User: The target is a three-helix bundle dimerization domain-containing protein from Rhodococcus.

Target sequence: MGKKKDDADSKEAAALSDIAAAIKNDFPHLTDDDVAAMIARAREDFYNRPIRDFIPLFVERRIRAQLTNQKE

Starting nanobody, numbered sequentially: QVQLVESGGGLVQAGGSLRLSCAASGSTSGLDVMGWYRQAPGKQRELVAAINGRGSTLYGDFVKGRFTISRGNAKNTVYLQMNSLSVEDTAVYYCAAVVFLTLVDYDVYWGQGTQVTVSS

Reply: Every structure, gain, loss and unchanged result described here is a computational estimate, not a measurement.

User: The first step is p.Ser56Gly + p.Leu58Phe, in the binder's CDR2. Ser56 hydrogen-bonds to target Glu60, and Leu58 rests on target Pro56 and Leu57. What happens?

Reply: The pair is predicted to be deleterious, so the starting design remains the running best. No reliable binding arrangement emerges. Losing the hydroxyl or enlarging the leucine could be responsible.

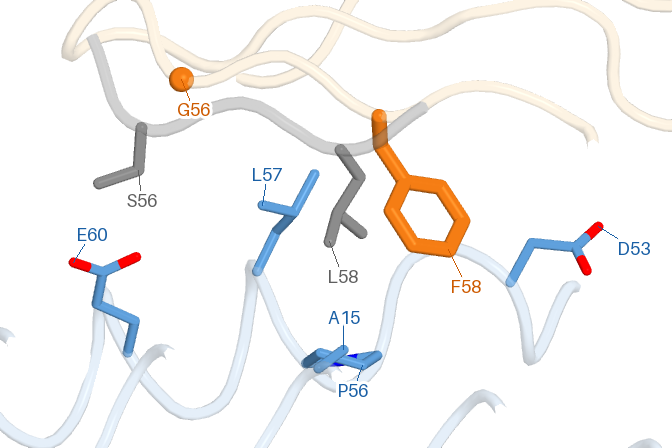
Binder p.Ser56Gly + p.Leu58Phe near target Pro56, Leu57 and Glu60, with old side chains gray, new ones orange and target residues blue. Dashes in these pictures mark polar contacts in a single prediction; the text goes by what most predictions agree on, which may be fewer bonds.

User: What about p.Ile51Leu + p.Asp105Glu? Ile51 in CDR2 grazes target Leu57, and Asp105 in CDR3 forms a salt bridge with target Arg49.

Reply: This is predicted to be neutral and is not kept. Leu51 makes the same glancing contact, Glu105 finds no steady partner, and binder Arg54 loses its bridge to target Glu60. Neither salt bridge seems essential.

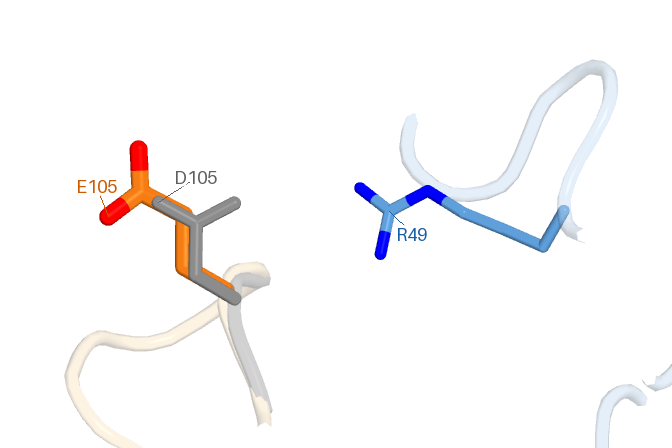
Binder p.Asp105Glu beside target Arg49.

User: And p.Thr57Leu + p.Phe100Leu? Thr57 in CDR2 brushes target Leu57, while Phe100 in CDR3 lies against target Phe58 and Arg61.

Reply: The step is predicted to be strongly deleterious, and the binder cannot be placed with confidence. Leucine may be a poor replacement for the broad aromatic ring, though neither substitution is isolated.

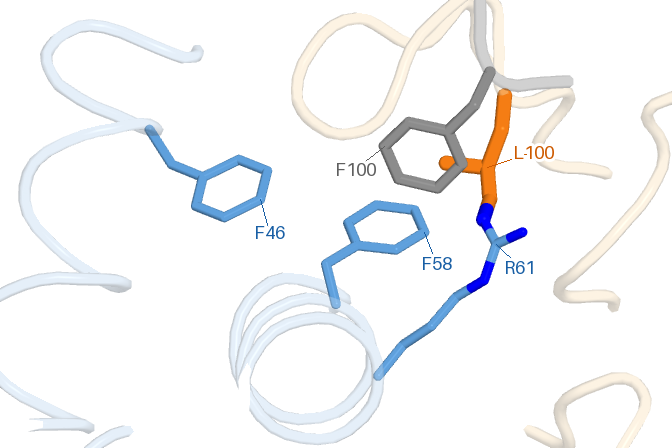
Binder p.Phe100Leu with target Phe46, Phe58 and Arg61.

User: How does p.Leu58Asn + p.Phe100Gln fare? It changes the side chains covering target Pro56, Leu57, Phe58 and Arg61.

Reply: It is predicted to be strongly deleterious, again without a trustworthy model of the complex. Polar amides probably suit this largely hydrophobic stretch of helix poorly.

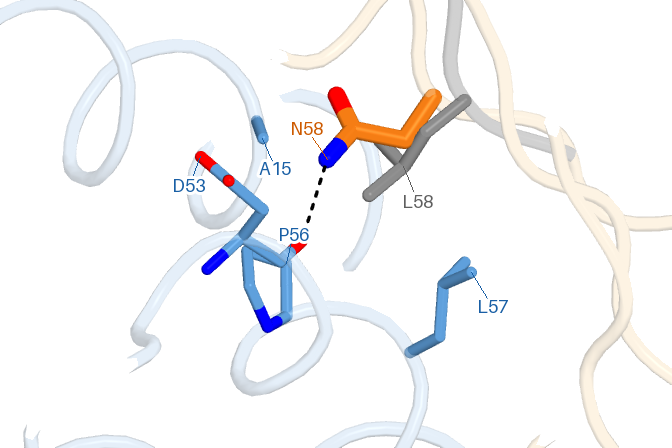
Binder p.Leu58Asn near target Pro56 and Leu57.

User: Next is p.Val108Ile, in CDR3, where valine has no consistent contact with the target.

Reply: This substitution is predicted to be beneficial and enters the running best. Ile108 reaches target Phe54, although binder Asp105 loses its bridge to target Arg49. The extra carbon probably helps bury an aromatic ring already contacted by binder Val33, Tyr37, Ala50 and Val98.

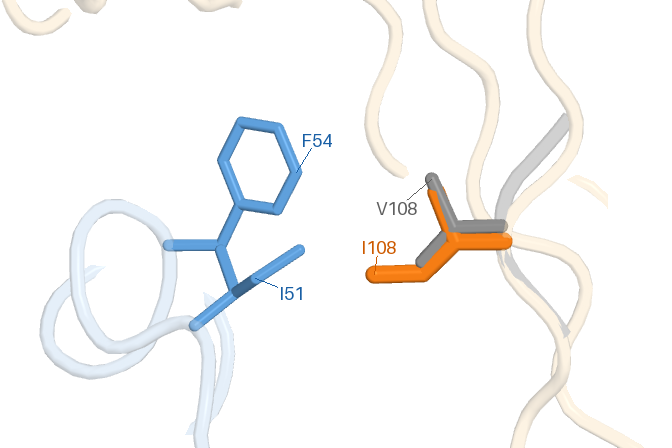
Binder p.Val108Ile with target Ile51 and Phe54.

User: What does p.Ser29Glu do? Ser29, in CDR1, also lacks a steady target partner.

Reply: It is predicted to be neutral and is left behind. Glu29 makes no lasting contact either, which likely explains the indifference. Elsewhere, binder Asp61 stops packing against target Lys11.

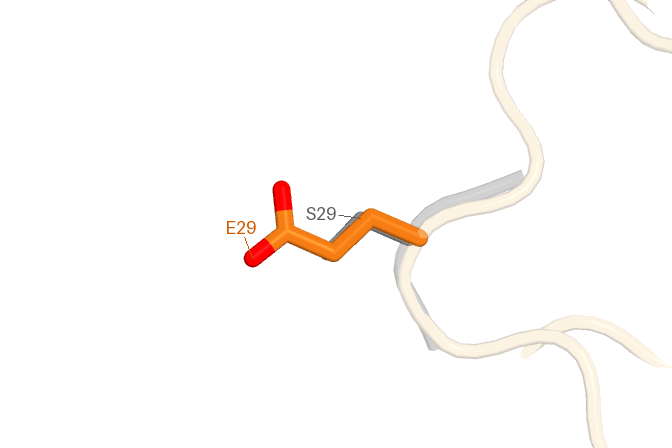
Binder p.Ser29Glu, with no target residue near enough to draw.

User: Consider p.Asn52Asp + p.Ser56Phe, in CDR2. Asn52 leans on target Leu57, and Ser56 hydrogen-bonds to target Glu60.

Reply: Together they are predicted to be deleterious. Both turn to target Arg61, Asp52 through a salt bridge and Phe56 through packing, and binder Tyr106 gains hydrogen bonds. However, target Glu60 loses its links to binder positions 54 and 56, which may outweigh those additions.

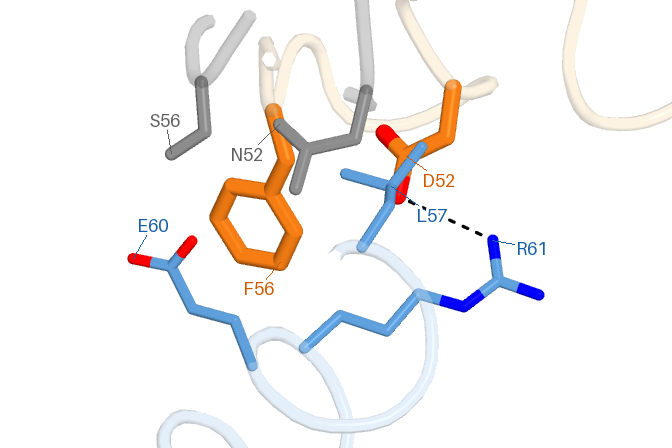
Binder p.Asn52Asp + p.Ser56Phe with target Leu57, Glu60 and Arg61.

User: What of p.Leu103Pro + p.Val104Ile, in CDR3? Leu103 touches target Arg62 and Val104 touches target Asp45 and Phe46. Their backbones hydrogen-bond to target Glu72 and Arg49, respectively.

Reply: The pair is predicted to be beneficial, and both join Ile108 in the running best. Pro103 packs against target Glu72, while Ile104 keeps valine's contacts and adds target Arg62. Proline may stiffen the loop and isoleucine may fill more space, but their contributions cannot be separated.

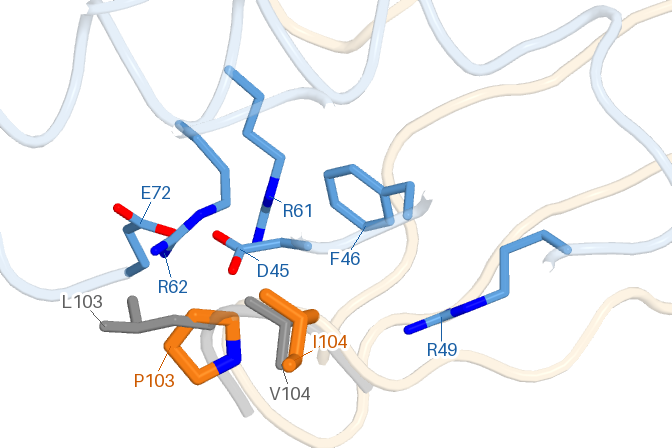
Binder p.Leu103Pro + p.Val104Ile with target Asp45, Phe46, Arg49, Arg62 and Glu72.

User: Now p.Asp32Ala, in CDR1. Asp32 both packs against target Arg61 and forms a salt bridge with it.

Reply: That is predicted to be deleterious, so Asp32 stays. Alanine still touches the arginine but cannot pair with its charge. In this background, the loss apparently outweighs new contacts from binder Gln44 to target Lys4 and binder Phe100 to target Phe46.

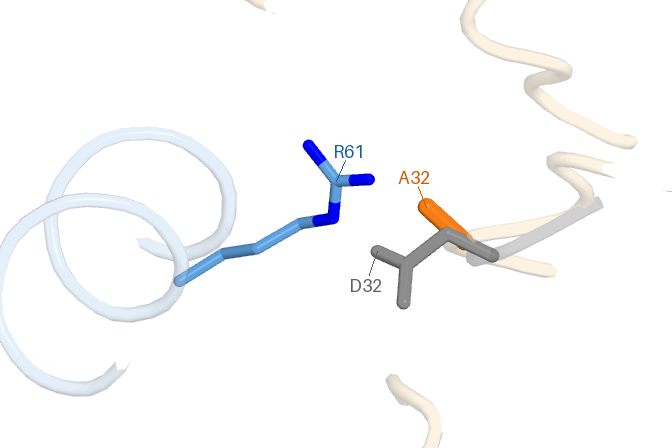
Binder p.Asp32Ala beside target Arg61.

User: And p.Leu58His + p.Ile108Val? Leu58 covers target Pro56 and Leu57, and Ile108 meets target Phe54.

Reply: This step is predicted to be strongly deleterious. His58 retains only target Leu57, which binder Asn52 no longer touches, and Val108 merely skims target Ile51. Undoing the earlier gain probably compounds thinner hydrophobic packing in CDR2.

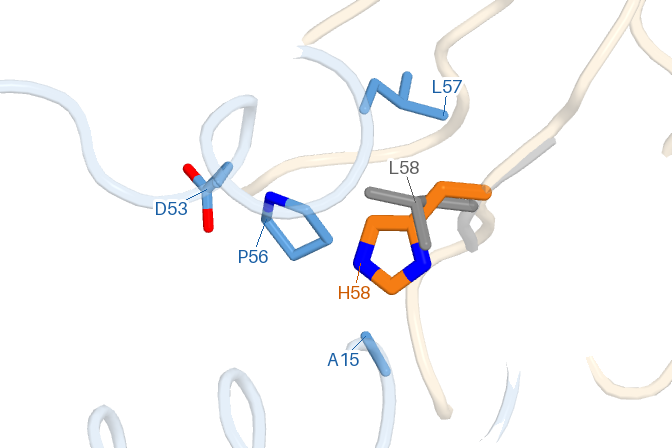
Binder p.Leu58His near target Pro56 and Leu57.

User: What about p.Asn52Ser + p.Ser56Thr? Asn52 sits against target Leu57, and Ser56 donates a hydrogen bond to target Glu60.

Reply: The combination is predicted to be beneficial and becomes the running best. Ser52 keeps the leucine contact, and Thr56 preserves the hydrogen bond while packing against both target residues. Binder Arg54 adds packing against target Glu60, and binder Gln44 bonds to target Lys4. Threonine plausibly helps by adding a methyl without sacrificing the hydroxyl, though Ser52 may contribute.

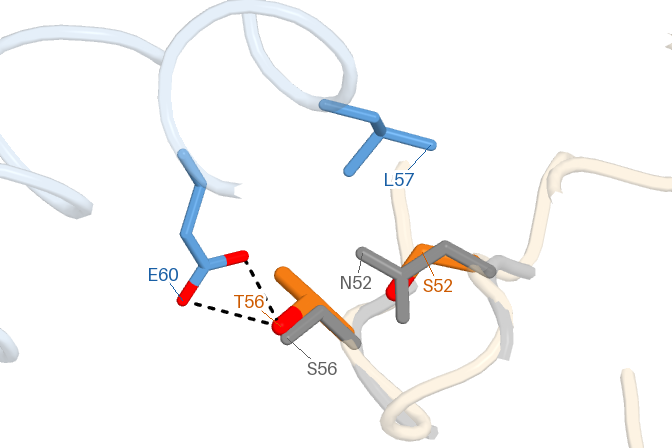
Binder p.Asn52Ser + p.Ser56Thr with target Leu57 and Glu60.

User: Next comes p.Ala50Phe + p.Ile108Tyr. Ala50 in CDR2 and Ile108 in CDR3 both contact target Phe54.

Reply: These are predicted to be strongly deleterious. Both rings still meet that phenylalanine, and Tyr108 adds target Ile51, but binder Leu58 loses target Pro56. The added bulk may disturb an already snug fit.

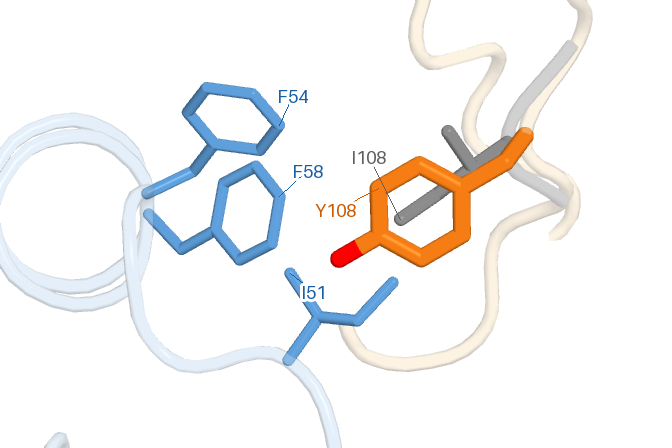
Binder p.Ile108Tyr with target Ile51, Phe54 and Phe58.

User: What does p.Asp32Ala do in the present running best? Asp32 still has its packing and salt bridge with target Arg61.

Reply: Here it is predicted to be neutral, and it is not adopted. As before, Ala32 keeps only the packing, and binder Phe100 gains target Phe46. The revised CDR2 may make the bridge more dispensable, but the contacts do not show how.

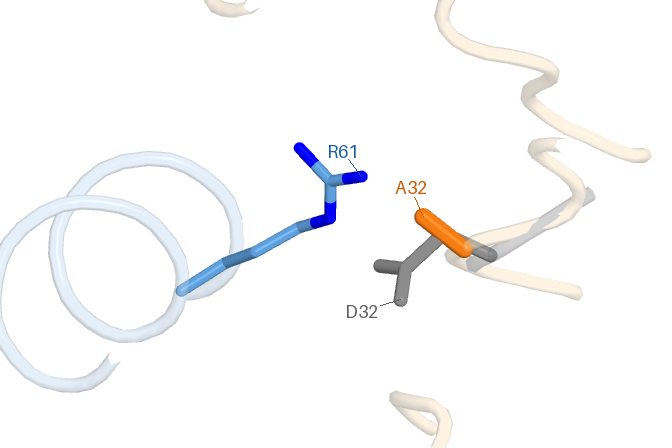
Binder p.Asp32Ala next to target Arg61.

User: How about p.Leu58Phe + p.Ile104Glu? Leu58 lies on target Pro56 and Leu57, and Ile104 sits among target Asp45, Phe46 and Arg62.

Reply: The result is predicted to be strongly deleterious. Phe58 trades both partners for target Ala15. Glu104 forms a salt bridge with target Arg62, but leaves target Phe46 and lies near the negative target Asp45. Lost packing and charge repulsion are plausible causes.

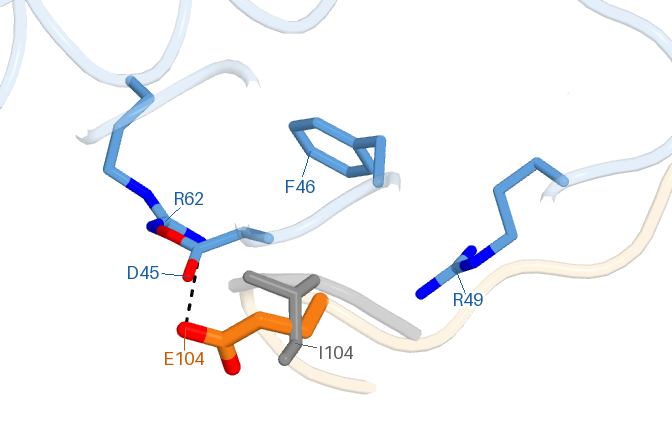
Binder p.Ile104Glu with target Asp45, Phe46, Arg49 and Arg62.

User: And p.Ser52Arg + p.Leu58Asp? Both existing residues touch target Leu57, and Leu58 also touches target Pro56.

Reply: This pair is predicted to be strongly deleterious. The binder's placement is too uncertain to assign contacts, but burying charged groups against a nonpolar patch would probably be costly.

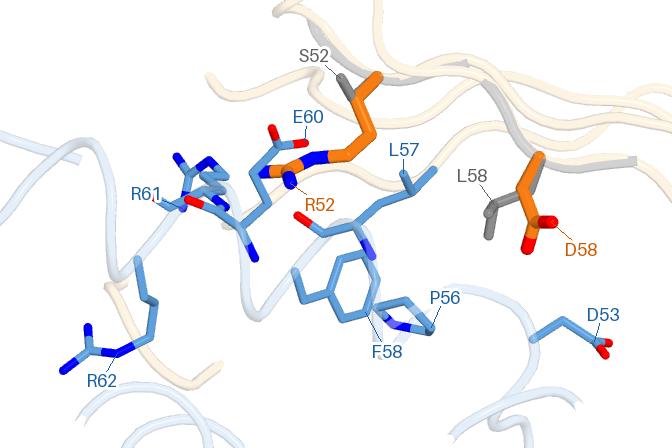
Binder p.Ser52Arg + p.Leu58Asp, overlaid on the earlier design's pose, near target Pro56 and Leu57.

User: What follows from p.Arg54Tyr + p.Phe100Ile? Arg54 in CDR2 bridges to target Glu60 and lies against the like-charged target Arg64. Phe100 contacts target Phe58 and Arg61.

Reply: The step is predicted to be strongly deleterious. Tyr54 rests on target Arg61 and Arg64, without the bridge. Ile100 keeps phenylalanine's partners, yet binder Ile104 loses target Phe46 and Arg62. A shift in CDR3 may be involved, though either substitution could be responsible.

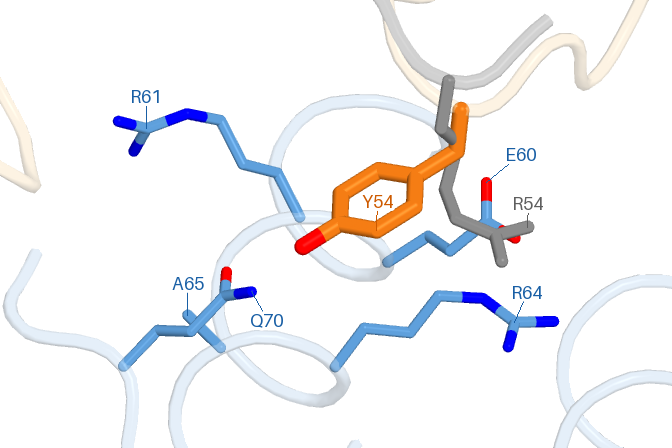
Binder p.Arg54Tyr with target Glu60, Arg61 and Arg64.

User: Consider p.Ile51Trp + p.Thr56Phe. Ile51 scarcely reaches target Leu57, while Thr56 packs there and hydrogen-bonds to target Glu60.

Reply: They are predicted to be strongly deleterious. Trp51 has no stable partner, Phe56 moves to target Ile19, and binder Leu58 loses target Pro56. Two large rings probably displace CDR2, besides removing the hydroxyl.

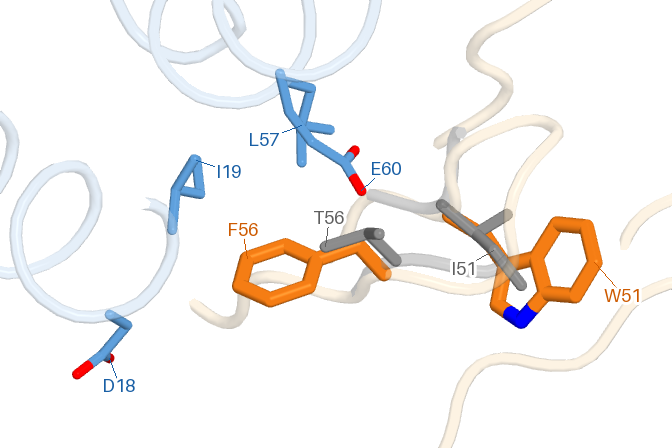
Binder p.Ile51Trp + p.Thr56Phe with target Ile19, Leu57 and Glu60.

User: What about p.Pro103Gly + p.Tyr106Asn, in CDR3? Pro103 touches target Glu72, and Tyr106 spans target Phe46 and Phe58.

Reply: This is predicted to be strongly deleterious. Gly103 makes no steady contact, and Asn106 reaches only target Phe58. A looser loop and reduced aromatic packing may both contribute.

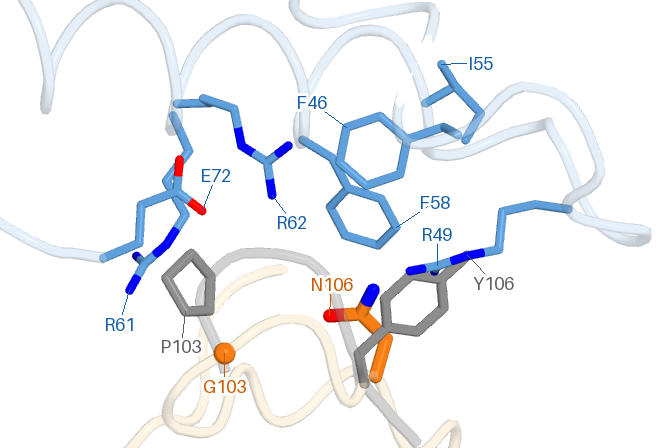
Binder p.Pro103Gly + p.Tyr106Asn with target Phe46, Phe58 and Glu72.

User: Which design is best overall?

Reply: It carries p.Asn52Ser + p.Ser56Thr + p.Leu103Pro + p.Val104Ile + p.Val108Ile. It is predicted to be far better than the start, with a confidently modelled interface.

Its sequence is: QVQLVESGGGLVQAGGSLRLSCAASGSTSGLDVMGWYRQAPGKQRELVAAISGRGTTLYGDFVKGRFTISRGNAKNTVYLQMNSLSVEDTAVYYCAAVVFLTPIDYDIYWGQGTQVTVSS

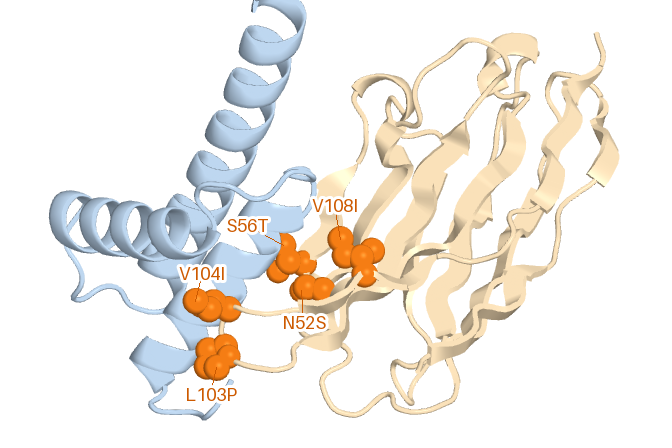
The whole complex, with the target pale blue, the binder pale orange and side chains that differ from the start as orange spheres.

User: What does this target want from a binder?

Reply: The predictions favor closely fitted hydrophobic cover for target Phe46, Phe54, Pro56, Leu57 and Phe58. On the binder, that means leucine at 58, isoleucine at 104 and 108, aromatic rings at 100 and 106, and compact Ala50, supported by Val33, Tyr37 and Val98. Most of these preferences are inferred from paired substitutions, and the supporting residues are never varied.

Around that core, they favor a small hydroxyl-bearing residue at binder 56 facing target Glu60, along with binder Ser52 and Pro103. Salt bridges appear more negotiable: binder Asp32 matters in one background but not another, and the Asp105 bridge seems expendable.

They disfavor bulky rings at binder 50, 56, 58 and 108, polar or charged replacements at 58 and 104, and loss of the rings at 100 and 106. Modest changes that extend existing packing while preserving the hydrogen bond to target Glu60 are predicted to serve best.